Q: What is the target, and what is the starting design?

A: The target is a Pseudomonadota acyl dehydratase, and the binder is a nanobody, numbered sequentially along its chain. All structures and binding effects here are computed predictions, not experimental findings.

Target: MKFADFKEGDIHELGPVLVDQEESIAFAERYDSQWFHVDPELARDGQWHGLIVSGWFTCALAMRLISREILADSDCYASPGLTYLKWLHPVRPGDQLRMKVRVIEARRSSSKDWLGVVRYQWTLRNQEEIEVLDLEAMTLFKLD

Starting nanobody: EVQLVESGGGLVQAGGSLRLSCVASGILDEGYAKAWYRQPPGNERDWVATIQYGNTDYADSVKGRFTVSRDNAKNTLYLQMNSLEPEDTATYYCWDGKNKIWGQGTLVTVSS

Structure prediction before any mutation:
């Protein structure tokens, strides 16, 4: 999507994505190697009663959907960050995650006339309609 | 090959304390979780505590009474058990997450 395609109030629905156990463990072994993210047997017996994925892996799944379905061919320039990030409920291997992207603001930059600014809310829900991720991101787009 | 040997079990009165040891025959990788489990008579094996580096986690039933620790120089994992209750009666097992191995267990009996 290019900057002109973003309309305030629009909702884009993405996914589902299946949470793969091997992928989540491989990610956690490299980046977030806490025992309840990497050891299915110990995690089953521990306080979480099963493996839970790293919250950062949940973010990576969201970003994969965004990069492929929203930012592809977009003239994306940069992201200055997130306003907030919340992990609201554990995510587990076998979950199916559906994403909503709500466009909150789409405006031209007041300081750089060659940039568009999009602020949008990304939410993920599992197969039980429980919200697992809520974040607000900003993306800068080059204008033609 | 790495083996684990638990020791320090025995008979103790309610309110008493015991310290269990788990000695490894080889160097244990501190980046992998080490755990204590227990199996009460006639019941399944229950998780008690986990240590990974210096981070510790405990089952709700033992939190505040038990402390897991390690001595890297001795390749030894410890479980300090205080304020023991009859419900703590079990065979206690040490577990290593890297090698996926168990010790043979040490029996703790808490009498009322």
């Amino acid at each position: 999507m290019k900057f002109a395609d973003f309309k305030e109030g629009d909702i884009h629905e993405l996914g589902p994505v299946l949470v793969d156990q091997e992928e989540s463990i491989a990610f956690a072994e490299r980046y977030d190697s806490q025992w309840f993210h990497v050891d299915p047997e110990l995690a089953r017996d521990g306080q979480w009663h099963g493996l839970i994925v790293s919250g950062w892996f949940t973010c990576a799944l969201a970003m994969r959907l965004i990069s492929r379905e929203i930012l592809a061919d977009s003239d994306c320039y940069a992201s200055p960050g997130l306003t907030y990030l919340k992990w609201l409920h554990p995510v587990r291997p076998g979950d199916q995650l559906r994403m909503k992207v709500r466009v909150i603001e789409a405006r031209r930059s007041s300081s750089k006339d060659w940039l568009g600014v999009v602020r949008y809310q990304w939410t993920l829900r599992n197969q039980e309609e429980i919200e697992v991720l809520d974040l607000e991101a900003m993306t800068l787009f080059k204008l033609d | 090959e790495v083996q684990l040997v638990e020791s320090g079990g025995g008979l103790v009165q309610a309110g008493g304390s015991l310290r269990l040891s788990c000695v490894a025959s080889g160097i244990l990788d501190e980046g992998y979780a080490k755990a204590w489990y227990r199996q009460p008579p006639g019941n399944e094996r229950d998780w008690v505590a986990t240590i990974q580096y210096g981070n510790t986690d405990y089952a709700d039933s033992v939190k505040g009474r038990f402390t897991v620790s390690r001595d890297n120089a001795k390749n030894t994992l410890y479980l300090q058990m205080n304020s023991l209750e009859p419900e703590d009666t079990a065979t206690y097992y040490c577990w290593d997450g890297k090698n996926k191995i168990w010790g043979q267990g040490t029996l703790v009996t808490v009498s009322s």

Q: How does the nanobody sit?

A: Much of it gathers around the target's helical Trp35, which meets the binder's Ala33 in CDR1, Trp47 in the framework, and Thr50 and Asp57 in CDR2. Asp57 also hydrogen-bonds to that tryptophan, while the binder's Gln52 bonds to the backbone of target Ser33 and Trp35.

The binder's Trp47 also covers target Asp45, Gly46 and Gln47, and framework Tyr37 rests against target Leu42 and Asp45, hydrogen-bonding to the latter. From CDR3, Trp95 leans on target Leu42, and Lys100 forms a salt bridge with target Asp39.

Q: Does K100R in the binder strengthen, weaken or preserve binding?

A: It weakens it greatly, by this estimate. Lys100 pairs with target Asp39, but the arginine candidate has no reliable placement on the target. Both side chains are positive, so the contacts leave this unexplained.

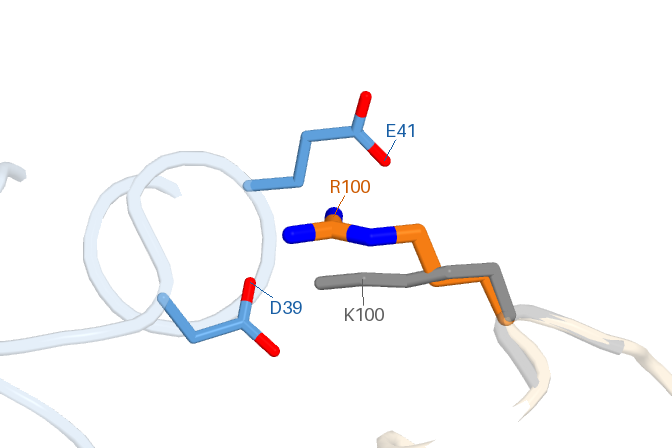
K100R overlaid on the earlier pose near target Asp39 and Glu41, with the old side chain gray, the new one orange and target residues blue. Dashes in these pictures mark polar contacts in a single prediction; the discussion ignores those that don't recur across predictions.

Q: Which way does Y53W shift affinity?

A: Downward; predicted affinity drops sharply. The binder's Tyr53, in CDR2, has no lasting contact to lose, yet with tryptophan the binding pose becomes uncertain. The contacts offer no reason.

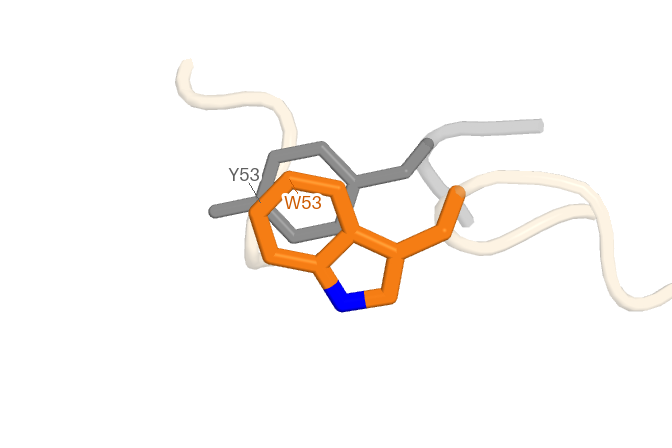
Y53W, with no target residue close enough to be drawn.

Q: Does D57Y reduce the binder's affinity?

A: No, predicted affinity seems steady. Tyrosine gives up the aspartate's hydrogen bond to target Trp35 but lies against Trp35, Phe36, Gln47 and Trp48. Broader packing on this aromatic patch may offset the lost bond. The parent sequence, meaning the best design so far, keeps Asp57.

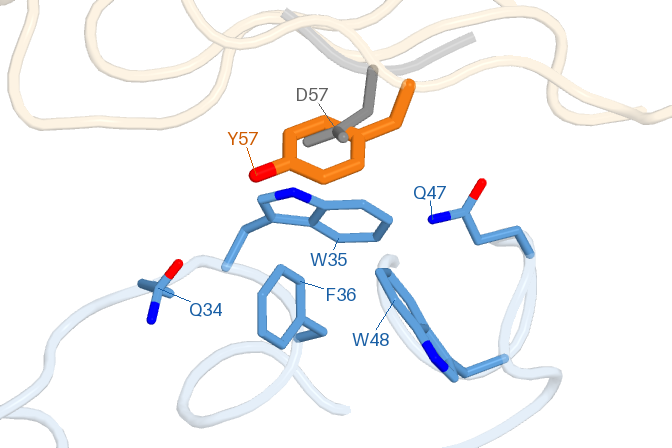
D57Y with target Gln34, Trp35, Phe36, Gln47 and Trp48.

Q: Is binding gained or reduced with T50W?

A: Much reduced, in the prediction. The binder's small Thr50 sits against target Trp35, and the tryptophan candidate finds no convincing pose. There is probably too little room for a double ring.

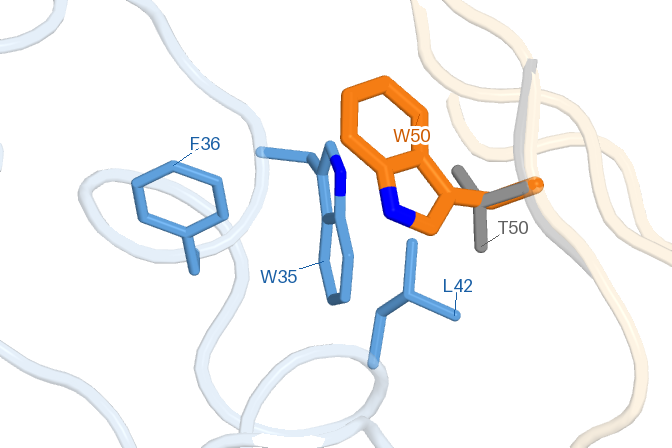
T50W overlaid on the earlier pose, with target Trp35, Phe36 and Leu42.

Q: What is your best estimate for A33L?

A: Binding weakens greatly, by this estimate. The binder's Ala33 meets target Trp35 with just a methyl group, and with leucine no dependable arrangement emerges. Leucine suits aromatic surfaces chemically, so its bulk is the likelier problem.

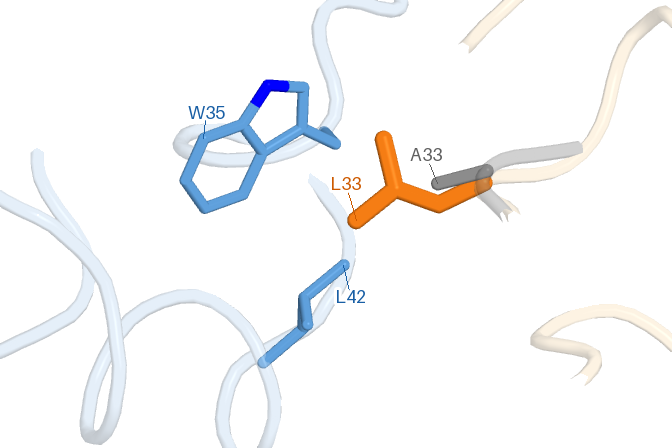
A33L overlaid on the earlier pose, with target Trp35 and Leu42.

Q: Predict how A33L and A35V together shift affinity.

A: Downward; affinity likely drops a long way. In the parent sequence, CDR1's Ala33 touches target Trp35 and Ala35 grazes target Leu42, but this candidate has no trustworthy pose. A33L does that alone, so little can be inferred about the valine.

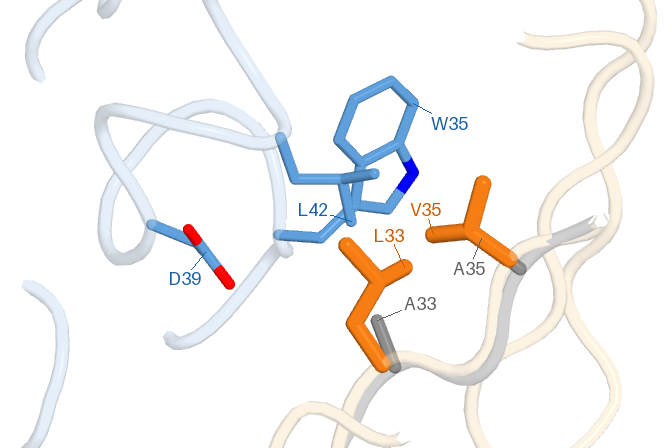
A33L and A35V overlaid on the earlier pose, with target Trp35, Asp39 and Leu42.

Q: Does D57E reduce affinity?

A: Yes, predicted affinity falls steeply. The binder's Asp57 bonds to and rests on target Trp35, whereas glutamate leaves the pose unresolved. Since tyrosine is tolerated, size alone is no explanation. The longer side chain may misplace its charge while offering no ring to pack in return.

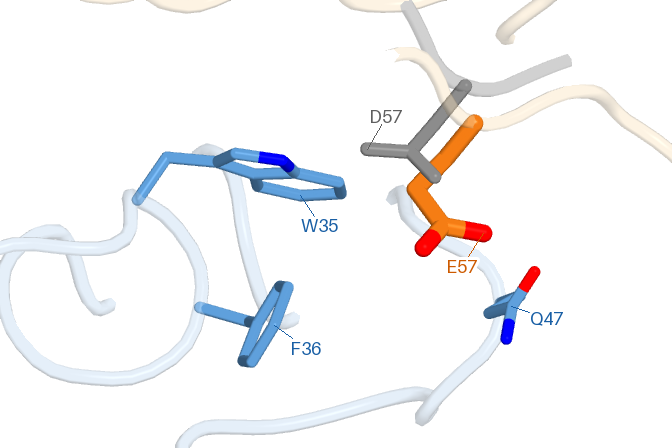
D57E with target Trp35, Phe36 and Gln47.

Q: Is binding gained or reduced with Q52Y and K100W?

A: Greatly reduced, as modelled, and no reliable pose remains. The binder loses both the amide that bonds to the backbone of target Ser33 and Trp35 and the charge that pairs with target Asp39. Either loss could matter, and this candidate cannot separate them.

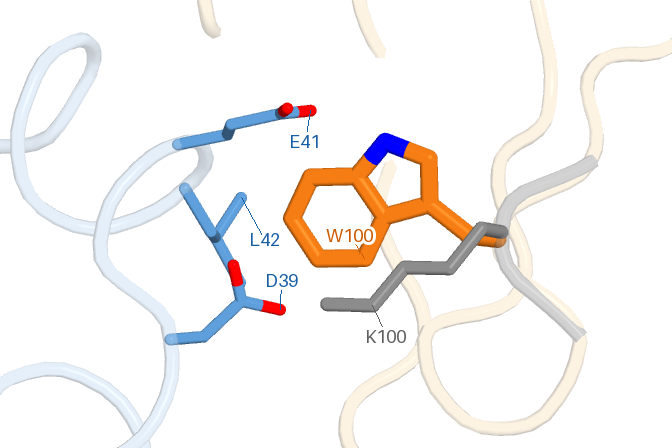
K100W overlaid on the earlier pose, with target Asp39, Glu41 and Leu42.

Q: Does T50K strengthen, weaken or preserve binding?

A: It weakens it greatly, by this estimate. Threonine's contact with target Trp35 gives way to an uncertain placement. Lysine and tryptophan differ chemically but both outgrow threonine, suggesting that binder position 50 is cramped.

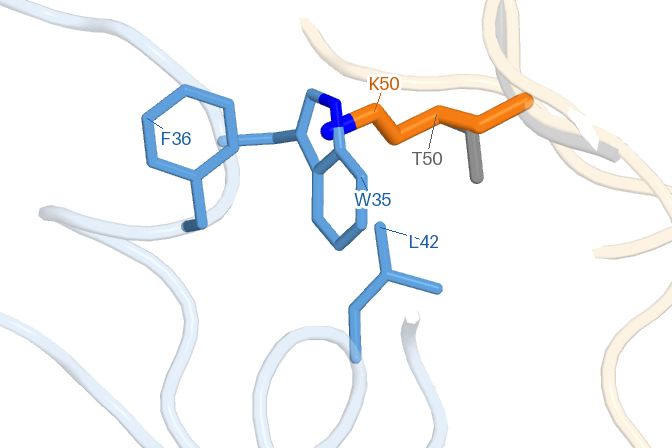
T50K overlaid on the earlier pose, with target Trp35, Phe36 and Leu42.

Q: In which direction does G97S move affinity?

A: Upward; affinity likely rises. Gly97, in CDR3, only brushes target Asp39, while serine hydrogen-bonds to it. A small hydroxyl suits a carboxylate, and the bond appears to outweigh the loss of binder Trp95's contact with target Leu42. This candidate becomes the parent sequence.

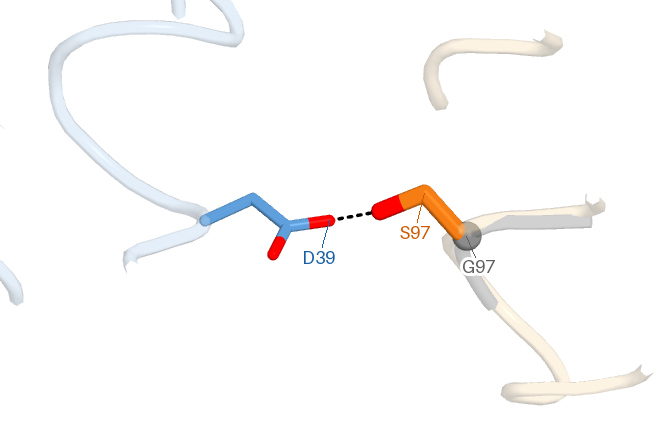
G97S with target Asp39.

Q: With Ser97 in place, does Y53W reduce affinity?

A: No, predicted affinity increases. Where Tyr53 has no regular contact, tryptophan skims target Ser33 and Gln34. That is too little to explain the gain or the reversal from its earlier result, though a better-anchored parent sequence may help. Trp53 is carried forward.

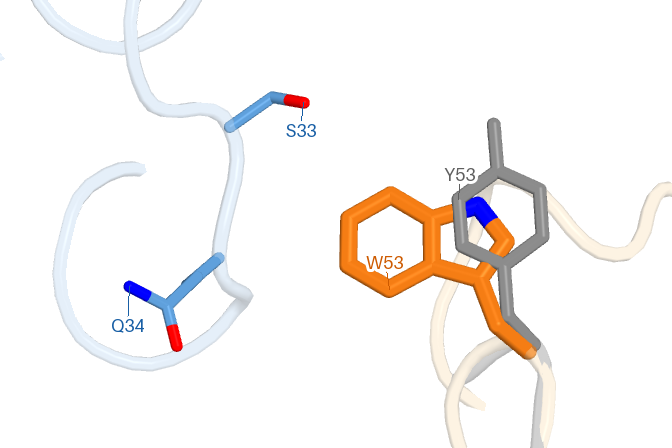
Y53W with target Ser33 and Gln34.

Q: Is binding gained or reduced with Y32K and K100R?

A: Gained, in the prediction. Binder position 32, in CDR1, makes no consistent contact before or after. Arg100 keeps the salt bridge to target Asp39 and also reaches Glu41, as its broad charged tip allows. That is a plausible source of the gain, but K100R fares badly alone in the starting design, and neither replacement is isolated here. Both join the parent sequence.

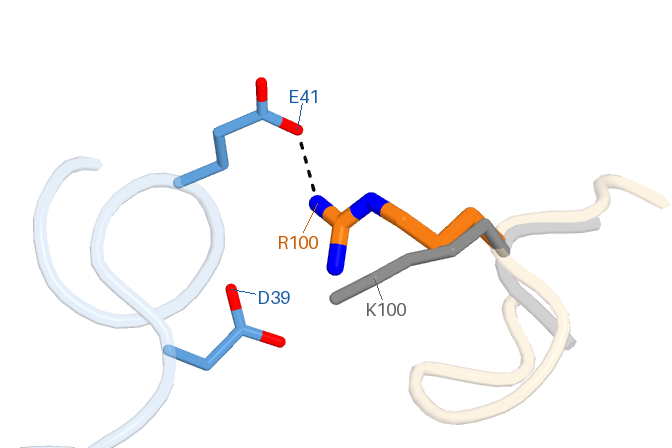
K100R with target Asp39 and Glu41.

Q: What is your best estimate for N99Y?

A: Binding is roughly preserved, by this estimate. Neither asparagine nor tyrosine at this CDR3 position holds on to the target. Binder Ser97's hydrogen bond to target Asp39 disappears without evident cost, a caution against crediting that bond too heavily. Asn99 stays.

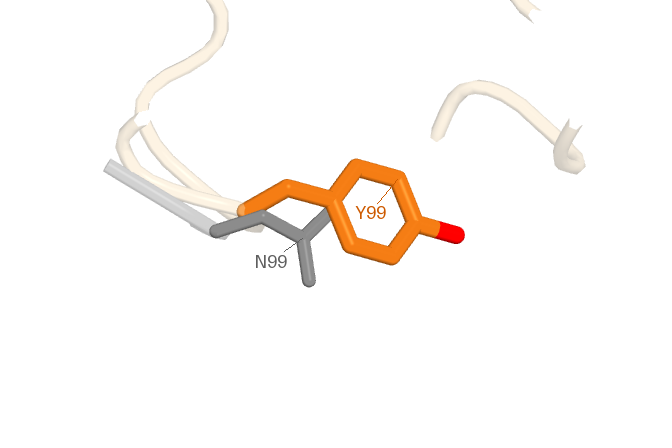
N99Y, with no target residue close enough to be drawn.

Q: Predict how A35V alone shifts affinity.

A: In neither direction; affinity is likely about unchanged. Valine turns the binder's glancing touch on target Leu42 into real hydrophobic packing, but Ser97 again loses its bond to target Asp39. The effects may cancel, and the parent sequence keeps Ala35.

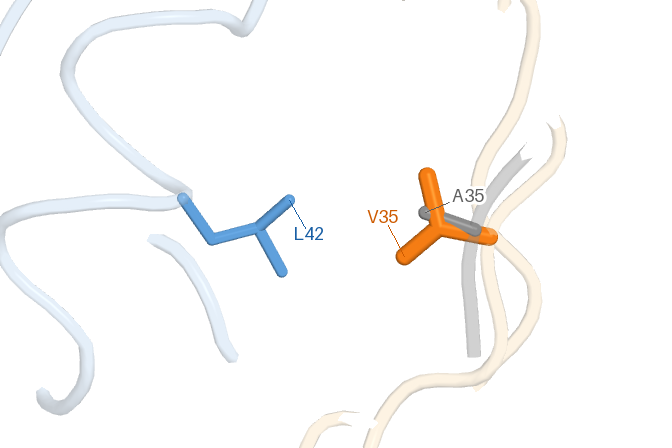
A35V with target Leu42.

Q: Does G54S reduce affinity?

A: Yes, predicted affinity decreases sharply. Neither residue at this CDR2 position makes lasting contact with the target, so contacts don't explain it. Glycine may permit a backbone turn that serine resists.

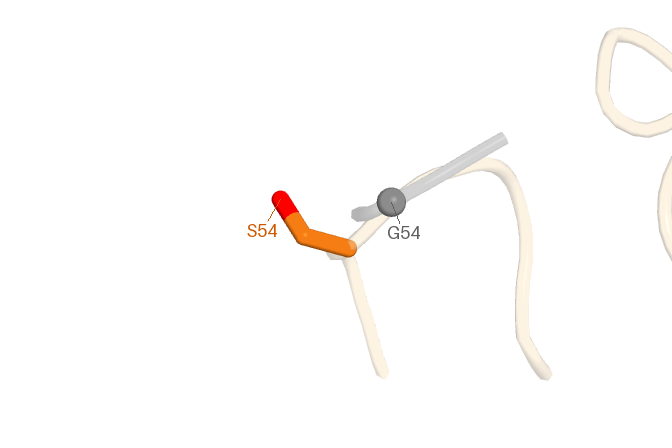
G54S, with no target residue close enough to be drawn.

Q: Is binding gained or reduced with W53L and R100Y?

A: Much reduced, as computed. The binder's Leu53 loses tryptophan's light touch on target Ser33 and Gln34. Uncharged Tyr100 merely grazes target Asp39, giving up the salt bridges to Asp39 and Glu41. The lost charge looks the likelier cause, though the replacements come together, and neither is kept.

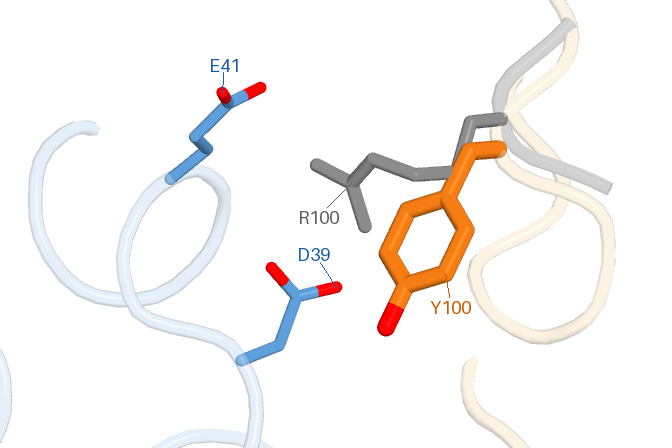
R100Y with target Asp39 and Glu41.

Q: Which design is best overall?

A: The one carrying Y32K, Y53W, G97S and K100R. It is predicted to bind far better than the start, with moderate confidence in its interface.

Final nanobody: EVQLVESGGGLVQAGGSLRLSCVASGILDEGKAKAWYRQPPGNERDWVATIQWGNTDYADSVKGRFTVSRDNAKNTLYLQMNSLEPEDTATYYCWDSKNRIWGQGTLVTVSS

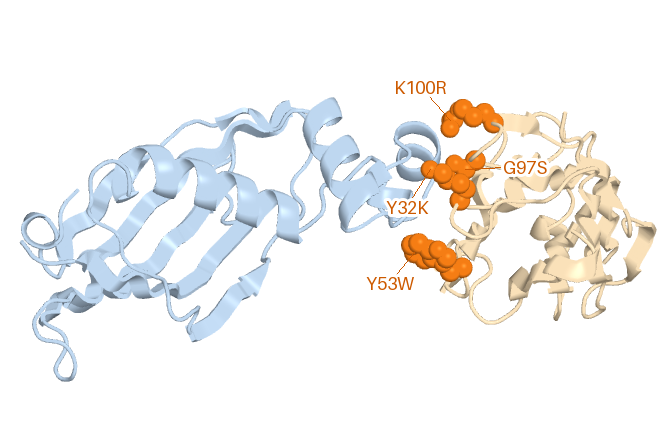
The final complex, with the target pale blue, the binder pale orange and side chains that differ from the start as orange spheres.

Q: What does this target want from a binder?

A: The predictions favor a close fit around target Trp35, with compact residues at binder positions 33 and 50. Gln52 supplies hydrogen bonds to the target backbone, and in the final design Asp57 bonds to both target Trp35 and Gln47, though tyrosine there does about as well in the starting design. The framework aromatics Tyr37 and Trp47 cover target Leu42 and Asp45 through Gln47, but no candidate tests them.

At the target's acidic Asp39 and Glu41, the predictions favor a small hydrogen-bond donor at binder position 97 and a positive side chain at 100. Arg100 and Trp53 appear in improved designs only once Ser97 is present, so their value seems to depend on the surrounding sequence.

The predictions argue against larger residues at binder positions 33 and 50, glutamate at 57, serine in place of Gly54 and, less directly, an uncharged aromatic at 100.